Side-chain swaps in an antibody Fv against a Prosthecochloris thioesterase

A phenylalanine on a helix of the Prosthecochloris thioesterase marks the site, where it meets loops from both chains of the starting antibody Fv. All structures and binding effects here are inferred by computation, not observed.

Target sequence: MSSVADIPINKHLGITYREGTQSLHLPDDCRIRNYFGGVSFCAQFTLAEAASAQYLFDRLGMDLETDIPTLRNAVTKFHKPTEGESVAKLISLEHLFGEFQRILDDRRKIVTTAHVVVVSEAGVKALEAEFTWLVLRKENL

Starting Fv: VH: QVKLVESGGGVVQPGRSLRLSCEASGFTFRSGLMHWVRQAPGKGLEWVAVIRLPRGKKYYADSVKGRFTISRDNSKNTVFMQMDSLRAEDTAVYYCHRVDYDGGKLFDYWGQGTLVTVSS VL: DIQMTQSPSTLSASVGDRVTITCRASQSVFKGLAWYQQKAGKAPKLLIYKASILESGVPSRFSGSGSETDFTLTISSLQPDDVATYYCQQQFSPSGTFGQGTKVEIK

The predicted pose of the binder on its target:
């Protein structure tokens, strides 16, 4: 698995990962539209959650061979309905790579928050979310 | 108190290999990061590789991926870099660089460097 | 890899001048930026980390500011001991890439 886009639910929604920008994208597909013709907030929330996890891998060095991530909390604000492709962008991460790795090494667990935004191609903010992850170091490591 | 000492540098022909060592003392080899950073003569600093001192992932600069391998031996408090298929552009002073965030404070140490010269 | 671009490449100023060096990241590194000083023939020395936190023993004339993609190192009153090459490094992600360096000289 090269990215969270390979996870079955994310693949089902058509979420793709672009290595050049390290970003996740959600196409505007009729199957994910709400009954008013806009992109469903549920699909965009799924994009945001996927992106928060991807940033743990890309920026913090989380590794499924050694680490177990568990989502503990999400706080979401929904803004405007949007159309067209959606992209998730990172607003902030609570920890630097070295901090994350040191805490995980020492305490074998860390709680960390990623703040993400989902925007349309036109730059309209669809939603903003903070995802709080618990990451555990596997027992026999 | 903390001391990093690089060794293994020398003069080699292109296509050959060298193994660098960085021996550490004055801290527990259980946590934090060890980097290799190089500096070509008269040039700037270039990050090369990093390893987590516990068991963990290794990362490499694109310019050395597939040719260089970082590793460690915790019983000897030593980090290594195996450098294969060396090229003239790999000529540099190689530093080991410890980066350790503890309680929000950065502990940052450098070795003295070891010279690698790749020439015909 | 995240690319770090420093400017200027070389800076010449008089003792007592205010000196400013900038560093731009190709993508956001938030506050994960460190500044190093390197004197000829020596290993680099940490000045500032997390964009603005001054390392112990570093003179208070050094300061850092910025976040995300744009960062500044400032020397409020340049001293002869500050003649060196200065590097930014991003420490946000695993690849700890450096800027190209800024050589500071005295006129």
């Amino acid at each position: 698995m090269s990215s969270v886009a390979d996870i079955p639910i994310n693949k089902h929604l058509g979420i793709t990962y672009r290595e050049g920008t390290q970003s996740l994208h959600l196409p505007d597909d009729c199957r994910i539209r709400n009954y008013f013709g806009g992109v469903s907030f549920c699909a965009q929330f799924t994009l945001a959650e996927a992106a928060s996890a991807q940033y743990l891998f890309d920026r913090l060095g989380m590794d499924l061979e050694t680490d177990i991530p568990t989502l503990r909390n999400a706080v979401t604000k929904f803004h405007k309905p949007t159309e067209g492709e959606s992209v998730a962008k990172l607003i902030s991460l609570e920890h630097l790579f070295g901090e994350f790795q040191r805490i995980l090494d020492d305490r074998r667990k860390i709680v960390t928050t990623a703040h993400v935004v989902v925007v349309s191609e036109a730059g309209v903010k669809a939603l903003e979310a903070e995802f709080t992850w618990l990451v555990l170091r596997k027992e026999n490591l | 108190q903390v001391k990093l000492v690089e060794s293994g540098g020398g003069v080699v022909q292109p296509g050959r290999s060298l193994r660098l060592s960085c021996e550490a003392s004055g801290f527990t080899f259980r946590s934090g990061l060890m980097h290799w950073v190089r500096q070509a003569p008269g040039k700037g600093l270039e990050w090369v590789a990093v390893i987590r001192l516990p068991r963990g992932k290794k990362y490499y600069a694109d310019s050395v991926k597939g040719r260089f391998t970082i590793s460690r031996d915790n019983s000897k408090n030593t980090v290594f870099m195996q450098m294969d298929s060396l090229r003239a552009e790999d000529t540099a002073v190689y530093y080991c660089h410890r980066v350790d965030y503890d309680g929000g404070k950065l502990f940052d140490y450098w070795g003295q460097g070891t010279l690698v010269t790749v020439s015909s | 890899d995240i690319q770090m671009t420093q400017s200027p490449s070389t800076l010449s100023a008089s003792v007592g001048d205010r000196v400013t060096i900038t560093c731009r990241a190709s993508q956001s590194v938030f506050k994960g930026l460190a500044w190093y000083q390197q004197k000829a023939g020596k290993a680099p020395k940490l000045l500032i980390y997390k964009a603005s936190i001054l390392e112990s023993g570093v003179p208070s004339r050094f300061s850092g500011s910025g976040s995300e993609t744009d960062f500044t190192l400032t020397i409020s009153s340049l001293q002869p001991d500050d003649v060196a090459t200065y590097y930014c490094q991003q420490q946000f992600s695993p690849s700890g890439t450096f800027g190209q360096g800024t050589k500071v000289e005295i006129k």

Numbering is sequential along each chain. Binder residues carry VH or VL; all others belong to the target. Each step modifies the parent sequence, the best design so far.

Step 1 combines VL S28E and VL G32V in CDR-L1, where the serine grazes target Arg59 and the glycine grazes Leu96. The predicted call is reduced binding. The variant has no reliably modelled placement, so contacts cannot explain the loss. Both swaps are dropped.

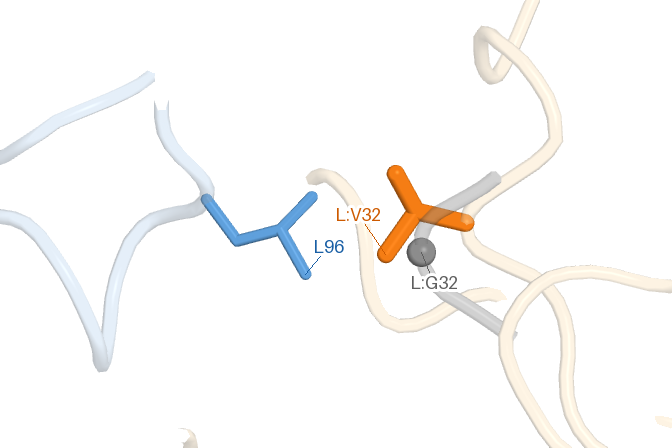
VL G32V beside Leu96, with the old side chain gray, the new one orange and target residues blue. The close-ups each come from a single predicted structure, whose polar contacts are dashed; the text goes by what most predictions agree on, which may be fewer bonds.

Step 2 makes VH P54R and VH R55I in CDR-H2. The proline rests against target Asp105, and the arginine brushes Leu141. Against the parent sequence, the pair is predicted to leave binding about unchanged. VH Arg54 hydrogen-bonds to the Asp105 backbone and forms a salt bridge with Asp106, while VH Ile55 skims Thr66 and Arg137. The new polar bonds may only repay the cost of displacing water. Neither swap is kept.

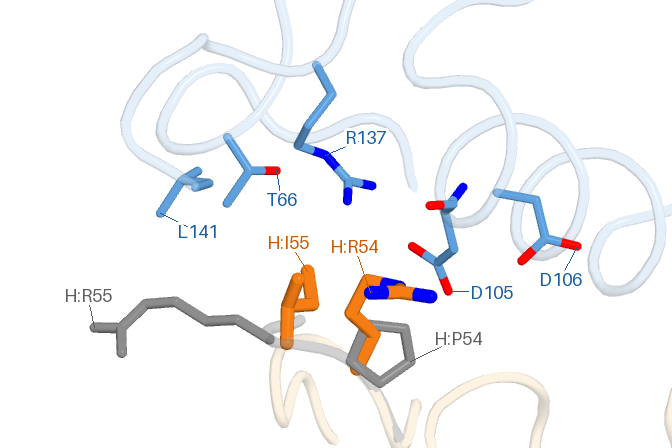
VH P54R and VH R55I with target Thr66, Asp105, Asp106, Arg137 and Leu141.

Step 3 introduces VL Q27W and VL K50H. The glutamine hydrogen-bonds to target Arg59; the CDR-L2 lysine lies against Leu96 and pairs with Glu99. As a result of these swaps, predicted affinity is lost. No dependable bound structure emerges, though disrupting either polar interaction could be responsible. The parent sequence stands.

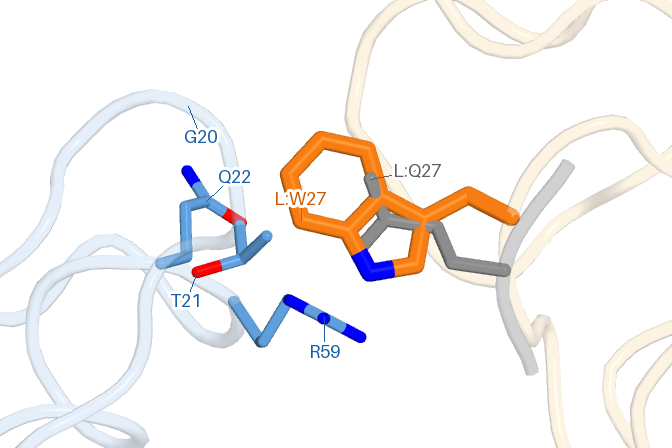
VL Q27W with target Gly20, Thr21, Gln22 and Arg59.

Step 4 tests VH P54Y alone, replacing the proline against target Asp105. After this swap, the Fv is expected to bind much as before. The tyrosine contacts Asp105 and Arg137 and hydrogen-bonds to the Leu141 backbone, suggesting that this position has room for bulk but gains little from it. The swap is not retained.

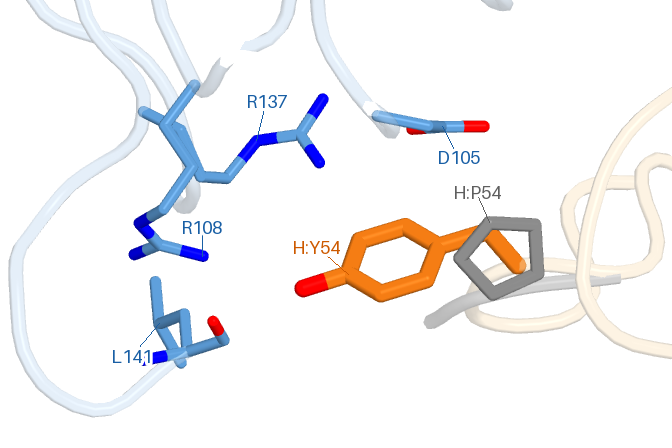
VH P54Y with target Asp105, Arg108, Arg137 and Leu141.

Step 5 pairs VH Y59N with VL K50Y. The tyrosine sits against target Phe97, and the lysine engages Leu96 and Glu99. The prediction is reduced binding, and both swaps are discarded. The bound arrangement is uncertain; losing either the aromatic contact or the salt bridge is a plausible cause.

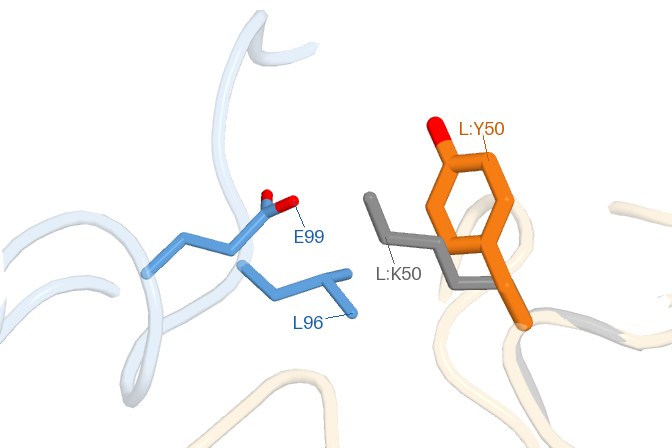
VL K50Y, laid onto the earlier design's pose, with target Leu96 and Glu99.

Step 6 makes VL S28G and VL F92Y. The serine grazes target Arg59, while the CDR-L3 phenylalanine presses on Arg59 and Leu93 and shares a backbone hydrogen bond with Phe97. Relative to the parent sequence, the variant is predicted to be a similar binder. VL Gly28 still grazes Arg59, and VL Tyr92 contacts Arg59 and Leu96 without the backbone bond, so either ring appears to serve. Neither swap is kept.

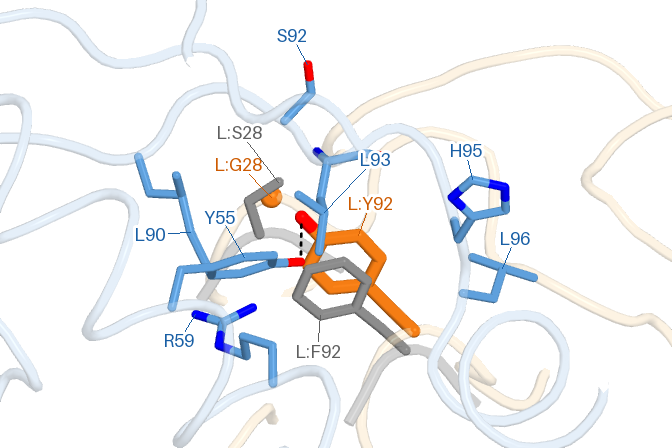
VL F92Y and VL S28G with target residues including Arg59, Leu93 and Leu96.

Step 7 makes VH V99T at a CDR-H3 position with no persistent target contact. As a result, predicted affinity is gained, and the swap enters the parent sequence. The threonine also lacks a lasting contact, although VL Phe92 now reaches Leu96. Direct contacts do not explain the gain, which may reflect a change in loop shape.

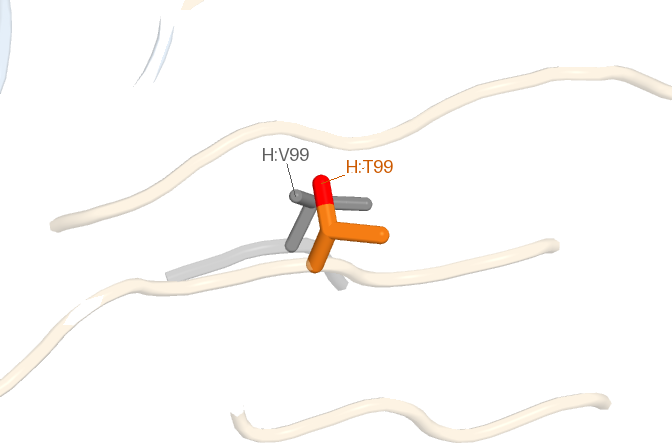
VH V99T, with no target residue close enough to be drawn.

Step 8 combines VH Y59H and VH D102E. The tyrosine lies on target Phe97, and the aspartate forms a salt bridge with target Arg102. After these swaps, the Fv is expected to bind far more loosely, and both are dropped. No trustworthy placement is found. A smaller, more polar ring may suit Phe97 poorly, but the longer acid could also contribute.

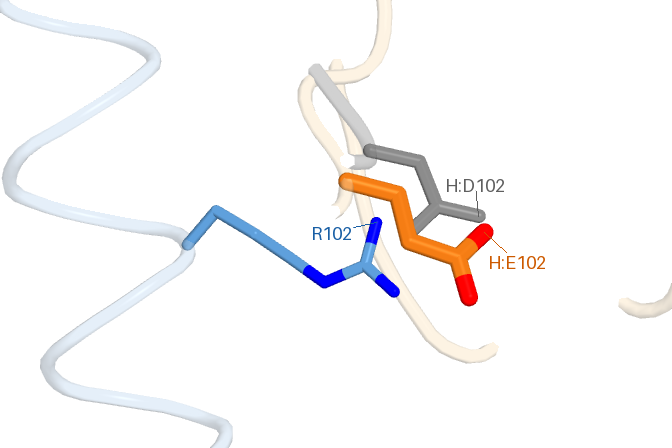
VH D102E with target Arg102.

Step 9 introduces VH R52I and VL F30S. The arginine hydrogen-bonds to target Gln101 and pairs with Asp105, but lies near the like-charged Arg137. The phenylalanine covers strand residues Leu90, Ile91 and Ser92. The predicted call is greatly enhanced binding, and both swaps are carried forward.

VH Ile52 settles against Phe97 and Gln101, while VH Arg55 takes over the bonds to Gln101 and Asp105. VL Ser30 touches Ser92 and hydrogen-bonds to the Leu93 backbone, and VL Ser28 gains a bond to the Ile91 backbone. Relief of repulsion, nonpolar cover for Phe97 and bonding along the strand may all help; this step does not separate them.

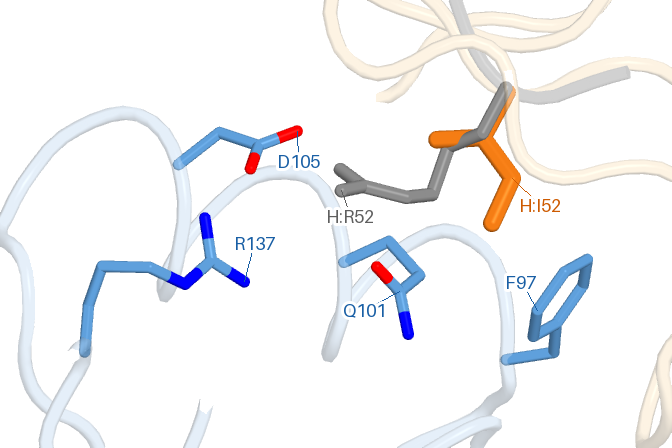
VH R52I with target Phe97, Gln101, Asp105 and Arg137.

Step 10 tests VL S30A, removing the hydroxyl from the serine that engages target Ser92 and Leu93. Against the parent sequence, this is predicted to leave a far poorer binder. The alanine only brushes Leu93, and both strand hydrogen bonds disappear, including the one from VL Ser28. The hydroxyl probably anchors CDR-L1 to the strand, and serine stays.

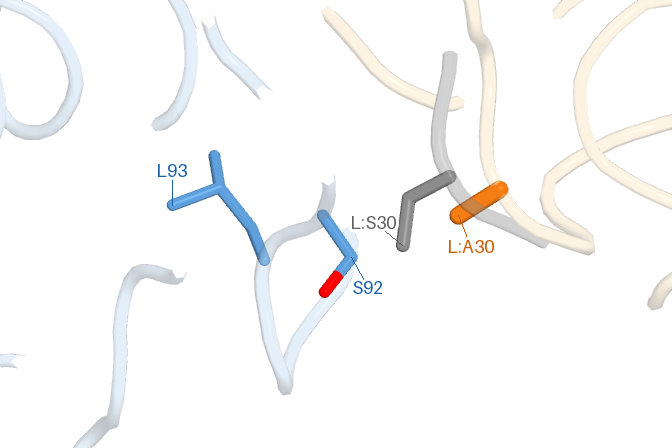
VL S30A with target Ser92 and Leu93.

Step 11 makes VH P54K and VH F107S. The proline touches target Asp105; the CDR-H3 phenylalanine has no consistent target contact. As a result of the pair, computed affinity is gained, and both join the parent sequence. VH Lys54 rests on Asp105 without a salt bridge, and VH Ser107 makes no stable contact. General charge attraction or a CDR-H3 adjustment could be involved, but the contacts leave the gain unexplained.

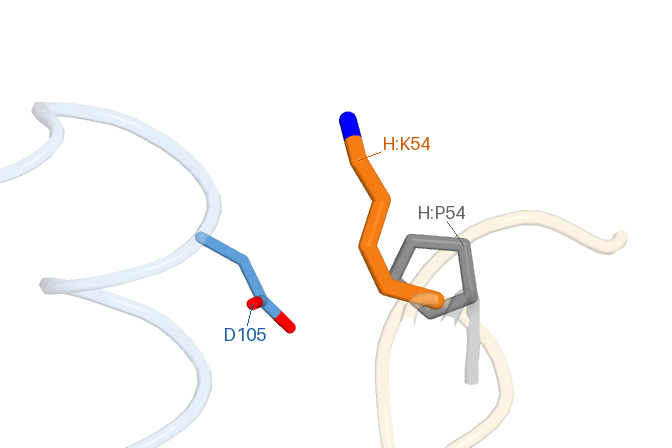
VH P54K with target Asp105.

Step 12 combines VH Y59W and VL S93Y, whose original residues lie against target Phe97 and Arg59, respectively. After the swaps, the Fv is predicted to bind much more loosely. Yet the tryptophan reaches both Phe97 and Gly61, and the new tyrosine adds a hydrogen bond to Arg59. These contacts do not account for the loss, though the added bulk may strain the fit. Both are discarded.

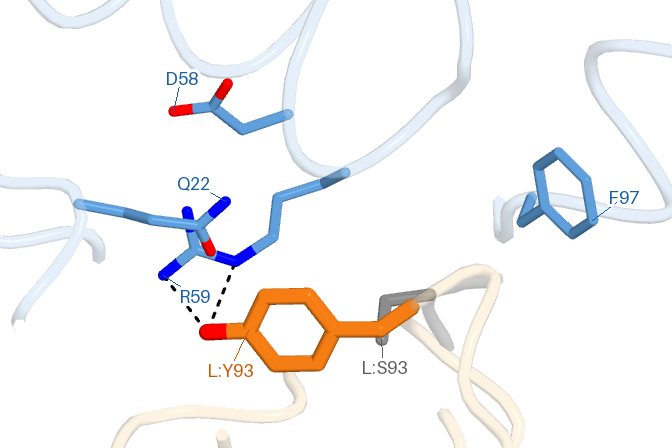
VL S93Y with target Gln22, Asp58, Arg59 and Phe97.

Step 13 makes VH D102R, reversing the charge of an aspartate paired with target Arg102. The prediction is essentially no effect on binding. Two neighbouring positive charges replace the salt bridge, suggesting that this pairing contributes little, perhaps because water screens it. The aspartate is retained.

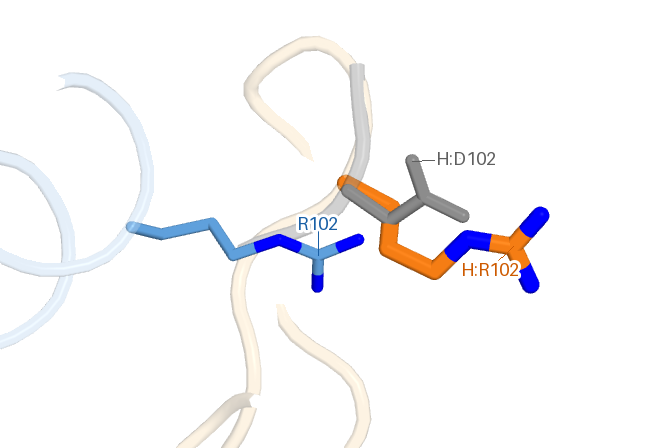
VH D102R with target Arg102.

Step 14 introduces VL S30F and VL F92V. The serine touches target Ser92 and bonds to Leu93; the phenylalanine contacts Arg59, Leu90 and Leu93 and bonds through its backbone to Phe97. Compared with the parent sequence, the variant is predicted to be a poorer binder. VL Phe30 covers Leu90, Ser92 and Leu93 without the hydrogen bond, and VL Val92 keeps only Arg59. Either loss could outweigh a new backbone bond between VL Ser28 and Arg59. Neither swap is kept.

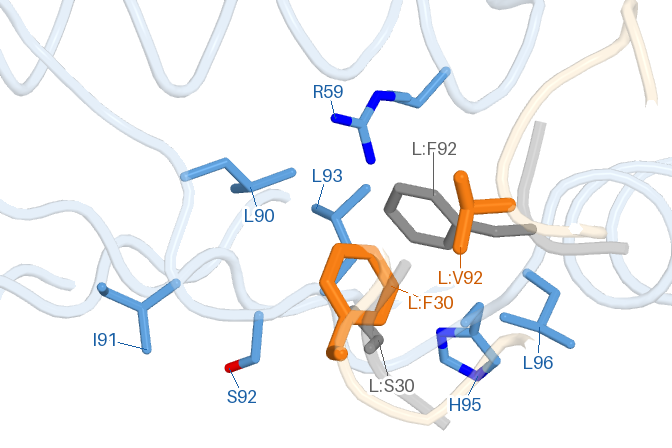
VL F92V and VL S30F with target residues including Arg59, Leu90, Ser92 and Leu93.

Step 15 tests VH R55S. In the parent sequence, this arginine pairs with target Asp63, hydrogen-bonds to Thr66 and Gln101, and lies against Arg137. After the swap, the Fv is expected to bind about as before. The serine holds no lasting contact, so relief of repulsion from Arg137 may offset the lost bonds. The arginine stays.

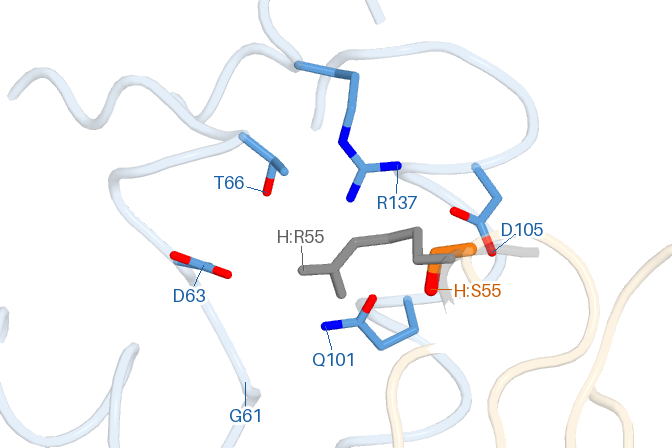
VH R55S with target Gly61, Asp63, Thr66, Gln101, Asp105 and Arg137.

The best design carries VH R52I, P54K, V99T and F107S together with VL F30S, and is predicted to bind far better than the starting Fv, with a confidently modelled interface.

Final Fv: VH: QVKLVESGGGVVQPGRSLRLSCEASGFTFRSGLMHWVRQAPGKGLEWVAVIILKRGKKYYADSVKGRFTISRDNSKNTVFMQMDSLRAEDTAVYYCHRTDYDGGKLSDYWGQGTLVTVSS VL: DIQMTQSPSTLSASVGDRVTITCRASQSVSKGLAWYQQKAGKAPKLLIYKASILESGVPSRFSGSGSETDFTLTISSLQPDDVATYYCQQQFSPSGTFGQGTKVEIK

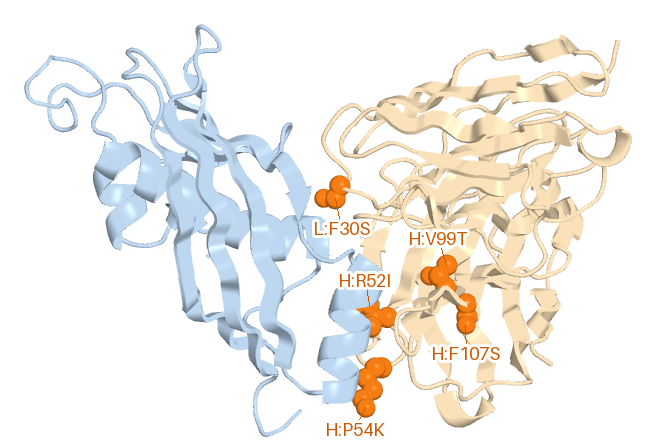
The final complex, with the target pale blue, the binder pale orange and side chains that differ from the start as orange spheres.

Against this target, the predictions favor nonpolar and aromatic cover around Phe97, supplied by VH Leu33, VH Ile52, VH Tyr59 and VL Pro94. Along the strand from Ile91 to Leu93, they favor small hydrogen-bonding residues, most clearly VL Ser30, whose hydroxyl is tested in isolation. They also favor VH Thr99 despite its lack of steady contact. Paired swaps give more tentative support to an aromatic residue at VL position 92, to VL Gln27 beside Arg59, to VL Lys50 opposite Glu99, and to VH Lys54 together with VH Ser107.

VH positions 54 and 55 tolerate varied side chains, and VH position 102 accepts a charge reversal, so polar contacts there are a weak guide to predicted affinity. The predictions argue against removing the VL Ser30 hydroxyl and, less certainly, against replacing VH Tyr59 or VL Lys50 or adding bulk at VL positions 27, 32 and 93.